User: What surface does this nanobody cover on its target, a rhodanese-like domain-containing protein from Myxococcota?

Target: MRRLWWVLVFVLVGCGSSIHATGHDPLPDSHRVSGEQAMRLVIRGAILVDVSHHMDYAGRHLQGAINIPITELQERLEELPRDRPIVVYSRDGADAPRADLVLRAAGFDVHLLGTFARWNARDDA

Starting nanobody: QVQLVESGGGLVQAGGSLRLSCAASGSIINFNTLGWYRQAPGKQRELVAAILNSGITDYADSVKGRFTLSRDNAKNTVYLQMNSLKPEDTAVYYCNVRSVRDYWGQGTQVTVSS

The two are predicted to dock like this:
């Protein structure tokens, strides 16, 4: 009995790898949204934020999205209203999970779209 | 900066129709959402209808099938066609365009008498 309890505790403590965040697991999909859900959020007042590099945003982005690159996000939080939900994405999705963590830690109501391509992807496909 | 001017409100009998117009002072193509909200006395402002720049629309359940939202980007104008009006549709109707910032009109009164 003691050995099983301690093995379970060890497994929980040992789970914490993320290539994007030091000491934290990637967030679960519980706040991730489909393209259709993101469109509904935006139509009802959410702000669409692209956290890609400036060059990626300039090349292609969702219409009406603002660009706050992930490297600037912490310093530019005051540009975002606190009374509206945030839908966050990046071109290839690499930076969006970290943006989600930064925004949620700052108290925003954040919804993770992930990638540019997911905007038009069919839900549940 | 964008200024919004609503028109087309007024007094109408139940079962009647009104068409609301919202003229923008500048281009609306760069906003991701355009729409109409309403506020009755003593109530919170509520969404009536909104359109995403992709053309997808959303309607409050209470107006679905009776109200139709449309836009004319060349005229920087948003429309709300309101049919089969009911006394509970009585409110001040506000035009809204949105991206990072919200822009609101001053509102137009719609009064539906029984």

Advisor: It covers a target helix bearing Met39, Arg40, Val42, Ile43 and Arg44, along with Gln63, Gly64, Ile66, Arg84 and Trp119 nearby. All structures and binding outcomes here are computed, not measured. Numbering is sequential along each chain, with no antibody scheme. Each variant is compared with the template, the best design so far.

User: Is I51P with D58Y an upgrade?

Advisor: In the binder's CDR2, Ile51 grazes target Ile43, while Asp58 rests on Ile43 and forms a salt bridge with Arg44. The pair is a predicted downgrade, with no reliable pose. Tyrosine removes the charge pairing and proline may distort the backbone, so either could be responsible.

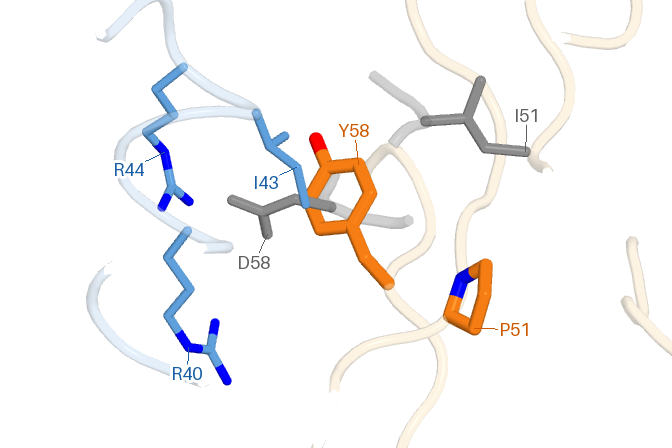
D58Y and I51P near target Arg40, Ile43 and Arg44, with old side chains gray, new ones orange and target residues blue. Here and below, any dashes link polar atoms that lie close in one sampled model; the text counts only contacts that most of the models share.

User: Does I56F with S99N improve affinity?

Advisor: Ile56 in CDR2 lies against target Met39, and Ser99 in CDR3 makes a backbone hydrogen bond to target Arg84. Yes, predicted affinity improves, and this becomes the template. Phe56 spreads across Glu36, Met39 and Arg40, while Asn99 keeps the existing bond. The ring's wider coverage of the helix is the likelier cause.

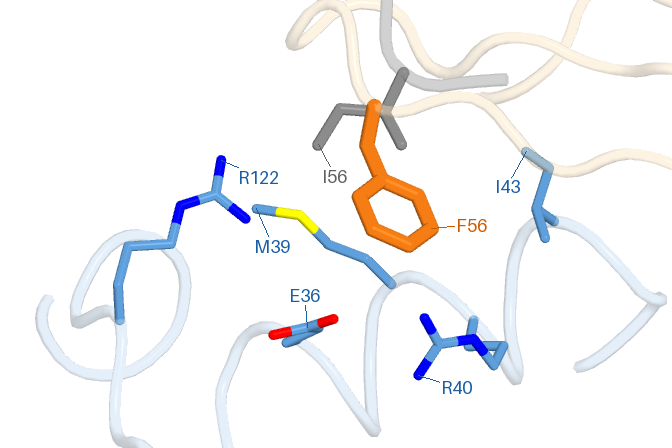
I56F beside target Glu36, Met39, Arg40 and Ile43.

User: What is your verdict on N32S, L52I, F56K and D58W together?

Advisor: Asn32 in CDR1 touches target Gly64, and Leu52 in CDR2 nestles among Met39, Val42, Ile43 and Trp119. Phe56 and Asp58 hold the helix as described. A hindrance, by prediction. Ser32 keeps Gly64, but Ile52 loses Val42, Trp58 loses the salt bridge, and Lys56 gives up Glu36 and Arg40 while bonding to Asn120. Binder Thr33 also leaves Ile43. Together these losses probably outweigh the new hydrogen bond.

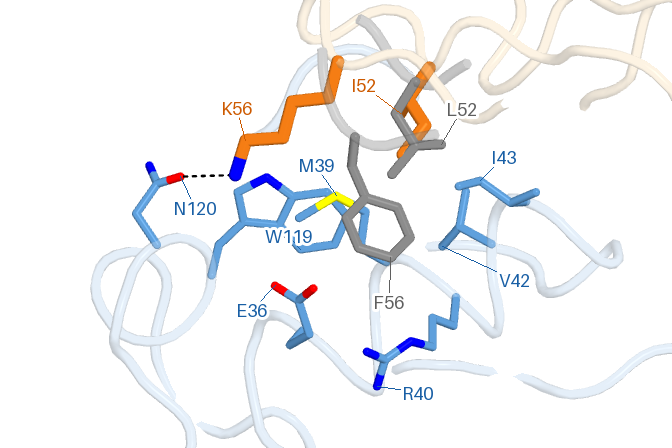
L52I and F56K with target Met39, Val42, Ile43, Trp119 and Asn120.

User: I only have budget for variants that improve binding. Does N30L with R98Y qualify?

Advisor: Asn30 in CDR1 brushes target Gly64. Arg98 in CDR3 hydrogen-bonds to the Ile43 backbone and lies against Gly45 and the like-charged Arg84. It doesn't qualify; predicted binding falls sharply, with no dependable pose. Arg98 has more contacts to lose, making it the stronger suspect.

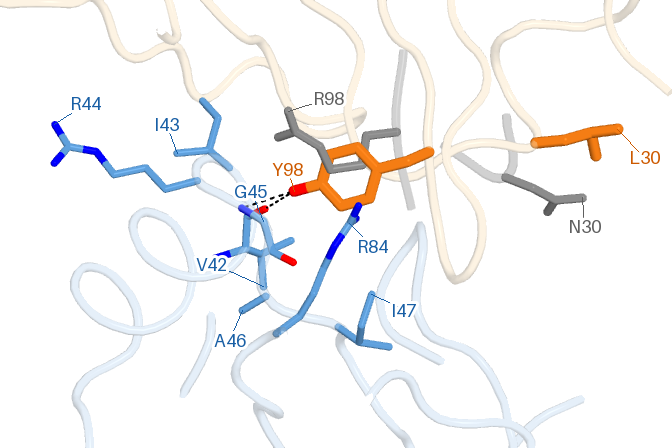
R98Y and N30L with target Ile43, Gly45 and Arg84.

User: Would S54W with V100D be an upgrade?

Advisor: Ser54 in CDR2 just reaches target Met39 and Trp119. Val100 in CDR3 sits on target Ile66 and makes a backbone hydrogen bond to Arg84. No, a predicted downgrade, and the pose is uncertain. Tryptophan may crowd its neighbours, or aspartate may suit the nonpolar Ile66 poorly.

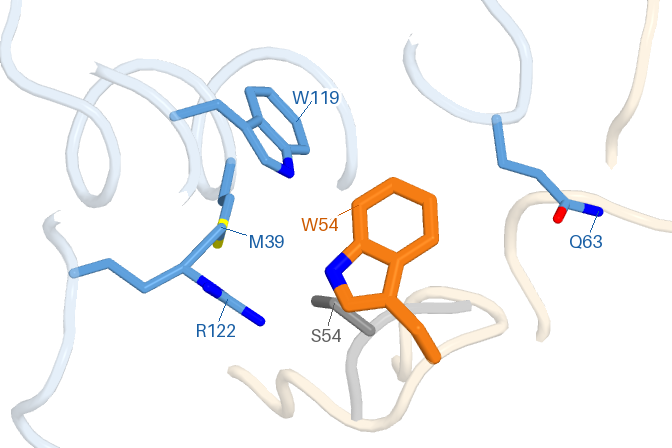
S54W near target Met39, Gln63 and Trp119.

User: Does affinity improve with I51L and F56W?

Advisor: Binder Ile51 only skims target Ile43, while Phe56 covers Glu36, Met39 and Arg40. No, predicted affinity drops. Leu51 stays just as marginal, and Trp56 trades Glu36 for Ile43. The larger ring may fit less well, or leucine may disturb the nanobody's own packing; the contacts don't settle it.

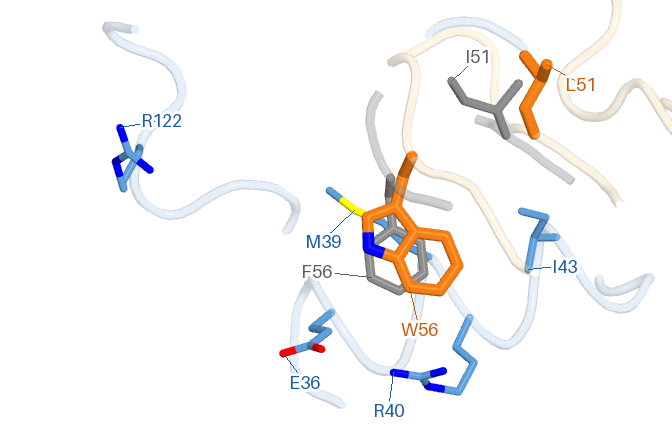
F56W and I51L by target Glu36, Met39, Arg40 and Ile43.

User: Are I51F and R101E a help, a hindrance or neither?

Advisor: Binder Ile51 has its faint contact with target Ile43, and Arg101 in CDR3 hardly meets target Arg84. A major predicted hindrance, leaving no trustworthy pose. Such slight contacts don't explain it, though a bulky ring at 51 might upset CDR2.

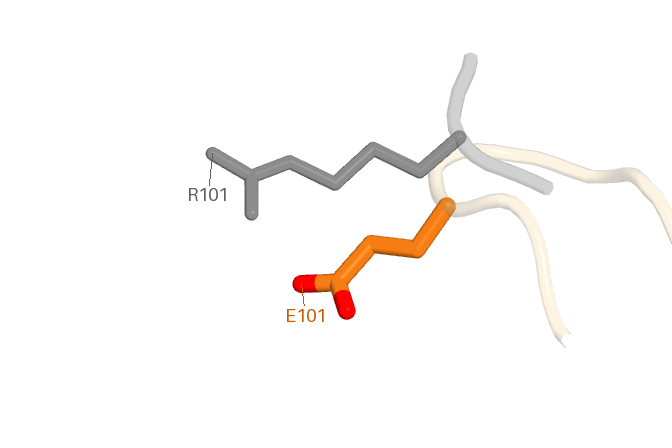
R101E laid onto the template's pose, with no target residue close enough to draw.

User: Does L52Y alone earn a place in my budget?

Advisor: Binder Leu52 fits among target Met39, Val42, Ile43 and Trp119. It doesn't; predicted binding goes far down, and no convincing pose emerges. With only one mutation, the loss belongs to this position. The hydrophobic hollow probably cannot accommodate a longer, rigid side chain with a polar tip.

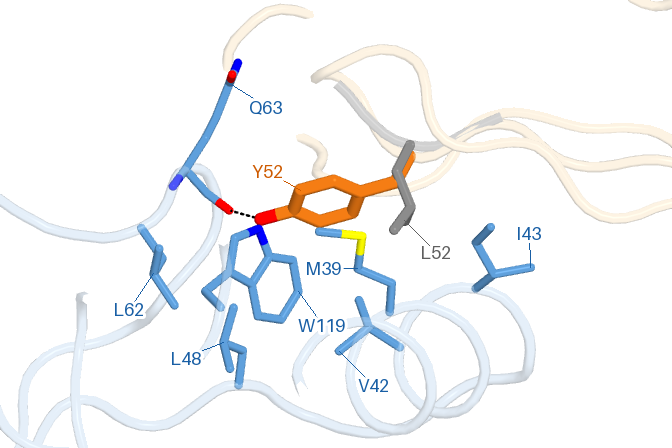
L52Y among target Met39, Val42, Ile43 and Trp119.

User: Is the set F31S, I51V, S54G and D58E an upgrade?

Advisor: Phe31 in CDR1 has no lasting target contact, binder Ile51 and Ser54 are peripheral, and Asp58 pairs with target Arg44. More of a predicted sidegrade, so the template stays. Ser31, Val51 and Gly54 make no stable contacts. Glu58 keeps Ile43 and bridges both Arg40 and Arg44, suggesting that either acid can serve here.

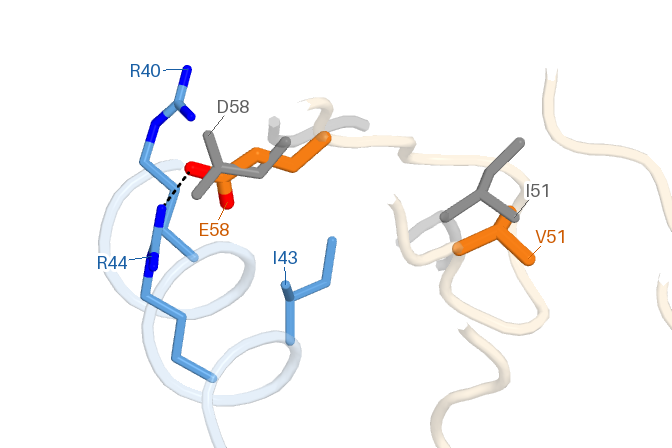
D58E and I51V near target Arg40, Ile43 and Arg44.

User: Can you tell me whether F56Y with R98F improves affinity?

Advisor: Binder Phe56 lies across target Glu36, Met39 and Arg40, while Arg98 bonds to the Ile43 backbone. No, predicted affinity drops steeply, without a credible pose. Phenylalanine's side chain cannot donate the hydrogen bond at 98, a plausible cause, although the added hydroxyl at 56 may contribute.

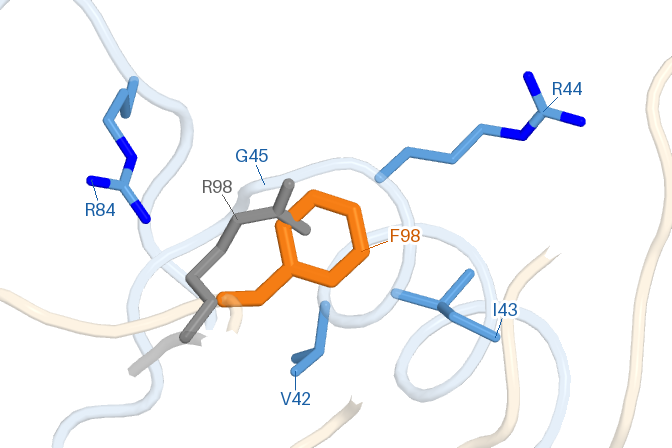
R98F laid onto the template's pose near target Val42, Ile43, Gly45 and Arg84.

User: What is the verdict on V100F?

Advisor: Binder Val100 touches target Ile66 and bonds through the backbone to Arg84. A predicted help, and the new template. Phe100 keeps both contacts and adds Ile47 and Pro81, though binder Asn99 loses its bond to Arg84. This mutation alone brings the gain, probably by covering a nonpolar patch that valine only partly reaches.

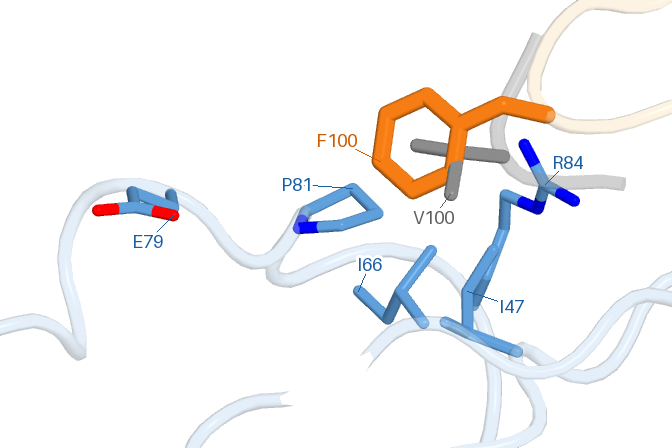
V100F against target Ile47, Ile66, Pro81 and Arg84.

User: Does I29S with T33V qualify for the budget?

Advisor: In this template's CDR1, Ile29 has no consistent target contact, and Thr33 leans on target Ile43. It qualifies; predicted binding goes up, and both mutations carry forward. Ser29 remains uninvolved, while Val33 meets Val42 and Ile43. Binder Phe56 also gains Ile43, and Arg98 adds a bond to the Val42 backbone. Swapping a hydroxyl for a methyl plausibly suits this hydrophobic spot, though T33V is not tried alone.

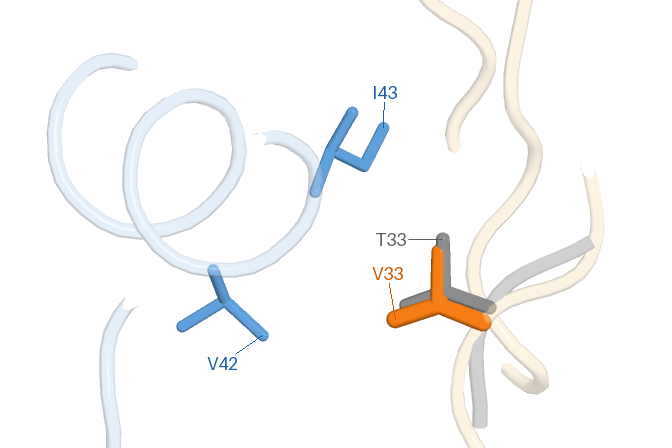
T33V beside target Val42 and Ile43.

User: Is combining I51L, T57V, D58F and R98E an upgrade?

Advisor: Binder Ile51 and Thr57 lightly touch target Ile43. Asp58 now bridges Arg40 and Arg44, and Arg98 bonds to the backbone of Val42 and Ile43. No, a large predicted downgrade, with no reliable pose. Glutamate might seem a natural partner for nearby Arg84, but removing both polar anchors probably costs much more.

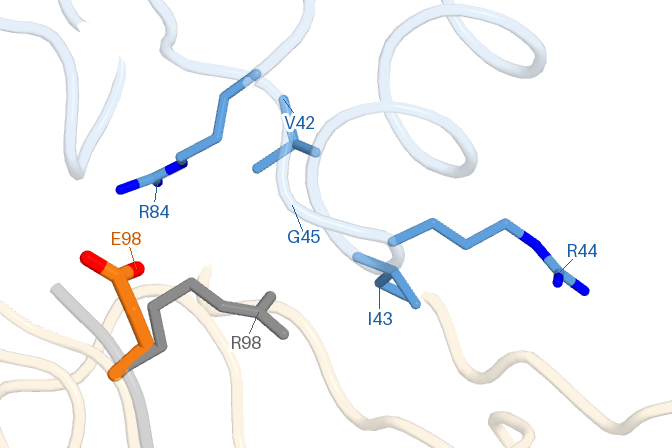
R98E laid onto the template's pose near target Val42, Ile43 and Arg84.

User: Do D58Q and F100E raise affinity?

Advisor: Binder Asp58 pairs with target Arg40 and Arg44, while Phe100 covers Ile47, Ile66 and Pro81 and bonds to Arg84. No, predicted affinity drops heavily. Gln58 keeps only Ile43, and Glu100 scarcely reaches Ile66. Losing salt bridges and hydrophobic packing together likely explains the size of the fall.

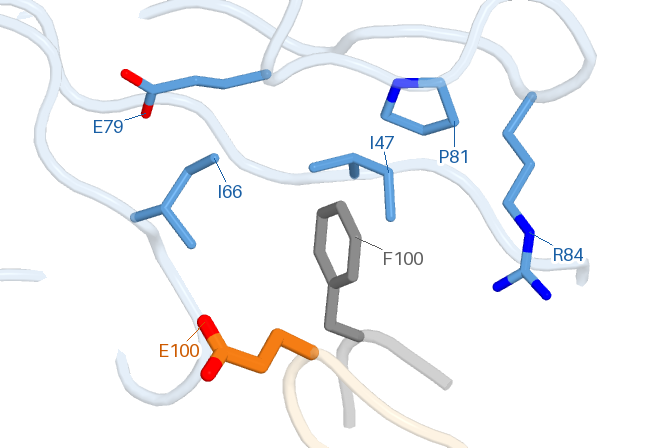
F100E near target Ile47, Ile66, Pro81 and Arg84.

User: Do S29E and N99S help or hinder?

Advisor: Binder Ser29 makes no regular contact, and Asn99 only brushes target Arg84. Neither, really, in the predictions, so the template is unchanged. Glu29 and binder Phe31 gain backbone hydrogen bonds to Gln63, while Ser99 touches Gly64 and bonds to Arg84. These extra contacts apparently add little.

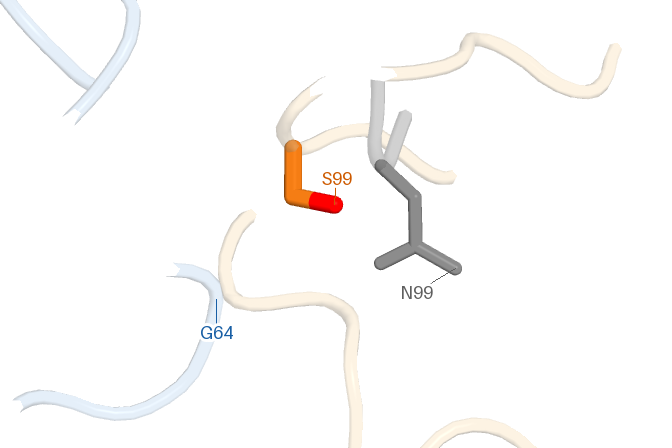
N99S beside target Gly64.

User: Does the combination N32L, N53T, S54N and R101D make the budget?

Advisor: Binder Asn32 touches target Gln63 and Gly64, and Asn53 in CDR2 hydrogen-bonds to Gln63. Ser54 and Arg101 have no persistent contacts here. It does; predicted binding rises, and all four enter the template. Leu32 rests on Val42 and Gly64, Thr53 touches Gln63 without the bond, Asn54 bonds to Asn120, and Asp101 stays clear. The new packing and hydrogen bond may both contribute, but no mutation is isolated.

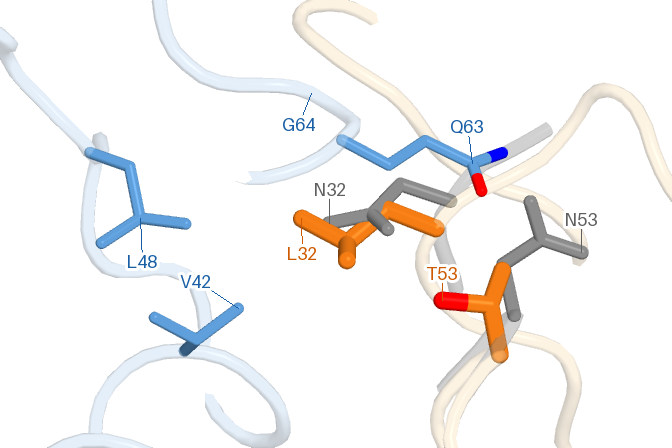
N32L and N53T near target Val42, Gln63 and Gly64.

User: Is N30S an upgrade?

Advisor: Binder Asn30 just grazes target Gln63. No, a predicted sidegrade, and the template keeps Asn30. Ser30 grazes Gln63 in the same way, so this edge position seems indifferent between two small polar residues.

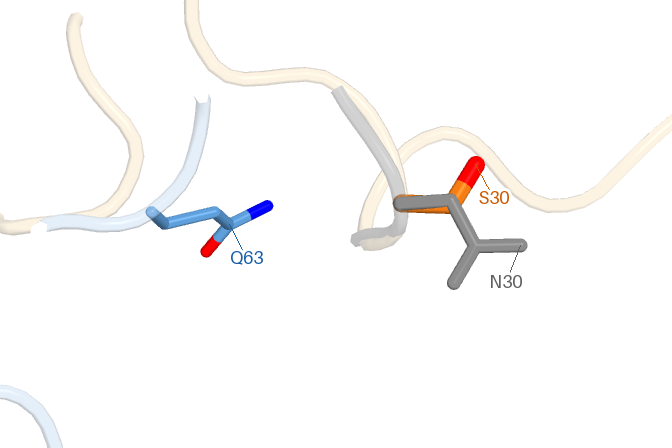
N30S near target Gln63.

User: Which design is best overall?

Advisor: It carries I29S, N32L, T33V, N53T, S54N, I56F, S99N, V100F and R101D. It is predicted to bind far better than the start, with a confidently modelled interface.

Final nanobody: QVQLVESGGGLVQAGGSLRLSCAASGSISNFLVLGWYRQAPGKQRELVAAILTNGFTDYADSVKGRFTLSRDNAKNTVYLQMNSLKPEDTAVYYCNVRNFDDYWGQGTQVTVSS

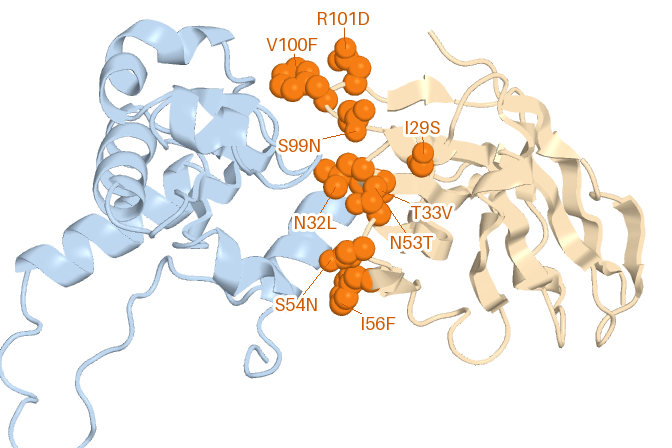
The final complex, with the target pale blue, the binder pale orange and side chains that differ from the start as orange spheres.

User: What does this target want from a binder?

Advisor: The predictions favor hydrophobic cover over two patches. Around target Met39, Val42 and Ile43, that means binder Leu52 and Phe56, supported by aliphatic residues at 32 and 33. On target Ile47, Ile66 and Pro81, it means phenylalanine at 100, the only gain traced to a single mutation.

They also favor polar anchors: an acid at binder position 58 facing target Arg40 and Arg44, and Arg98 bonding to the backbone of Val42 and Ile43 despite Arg84 nearby. Binder Asn54 may add a useful bond to target Asn120, while positions 29, 30 and 99 look more forgiving.

The clearest thing to avoid is tyrosine at 52. The predictions also disfavor variants that remove the acid at 58, replace Arg98, put an acid at 100, or change Phe56 to lysine, tryptophan or tyrosine, although each of those changes comes with other mutations, so the blame is less certain.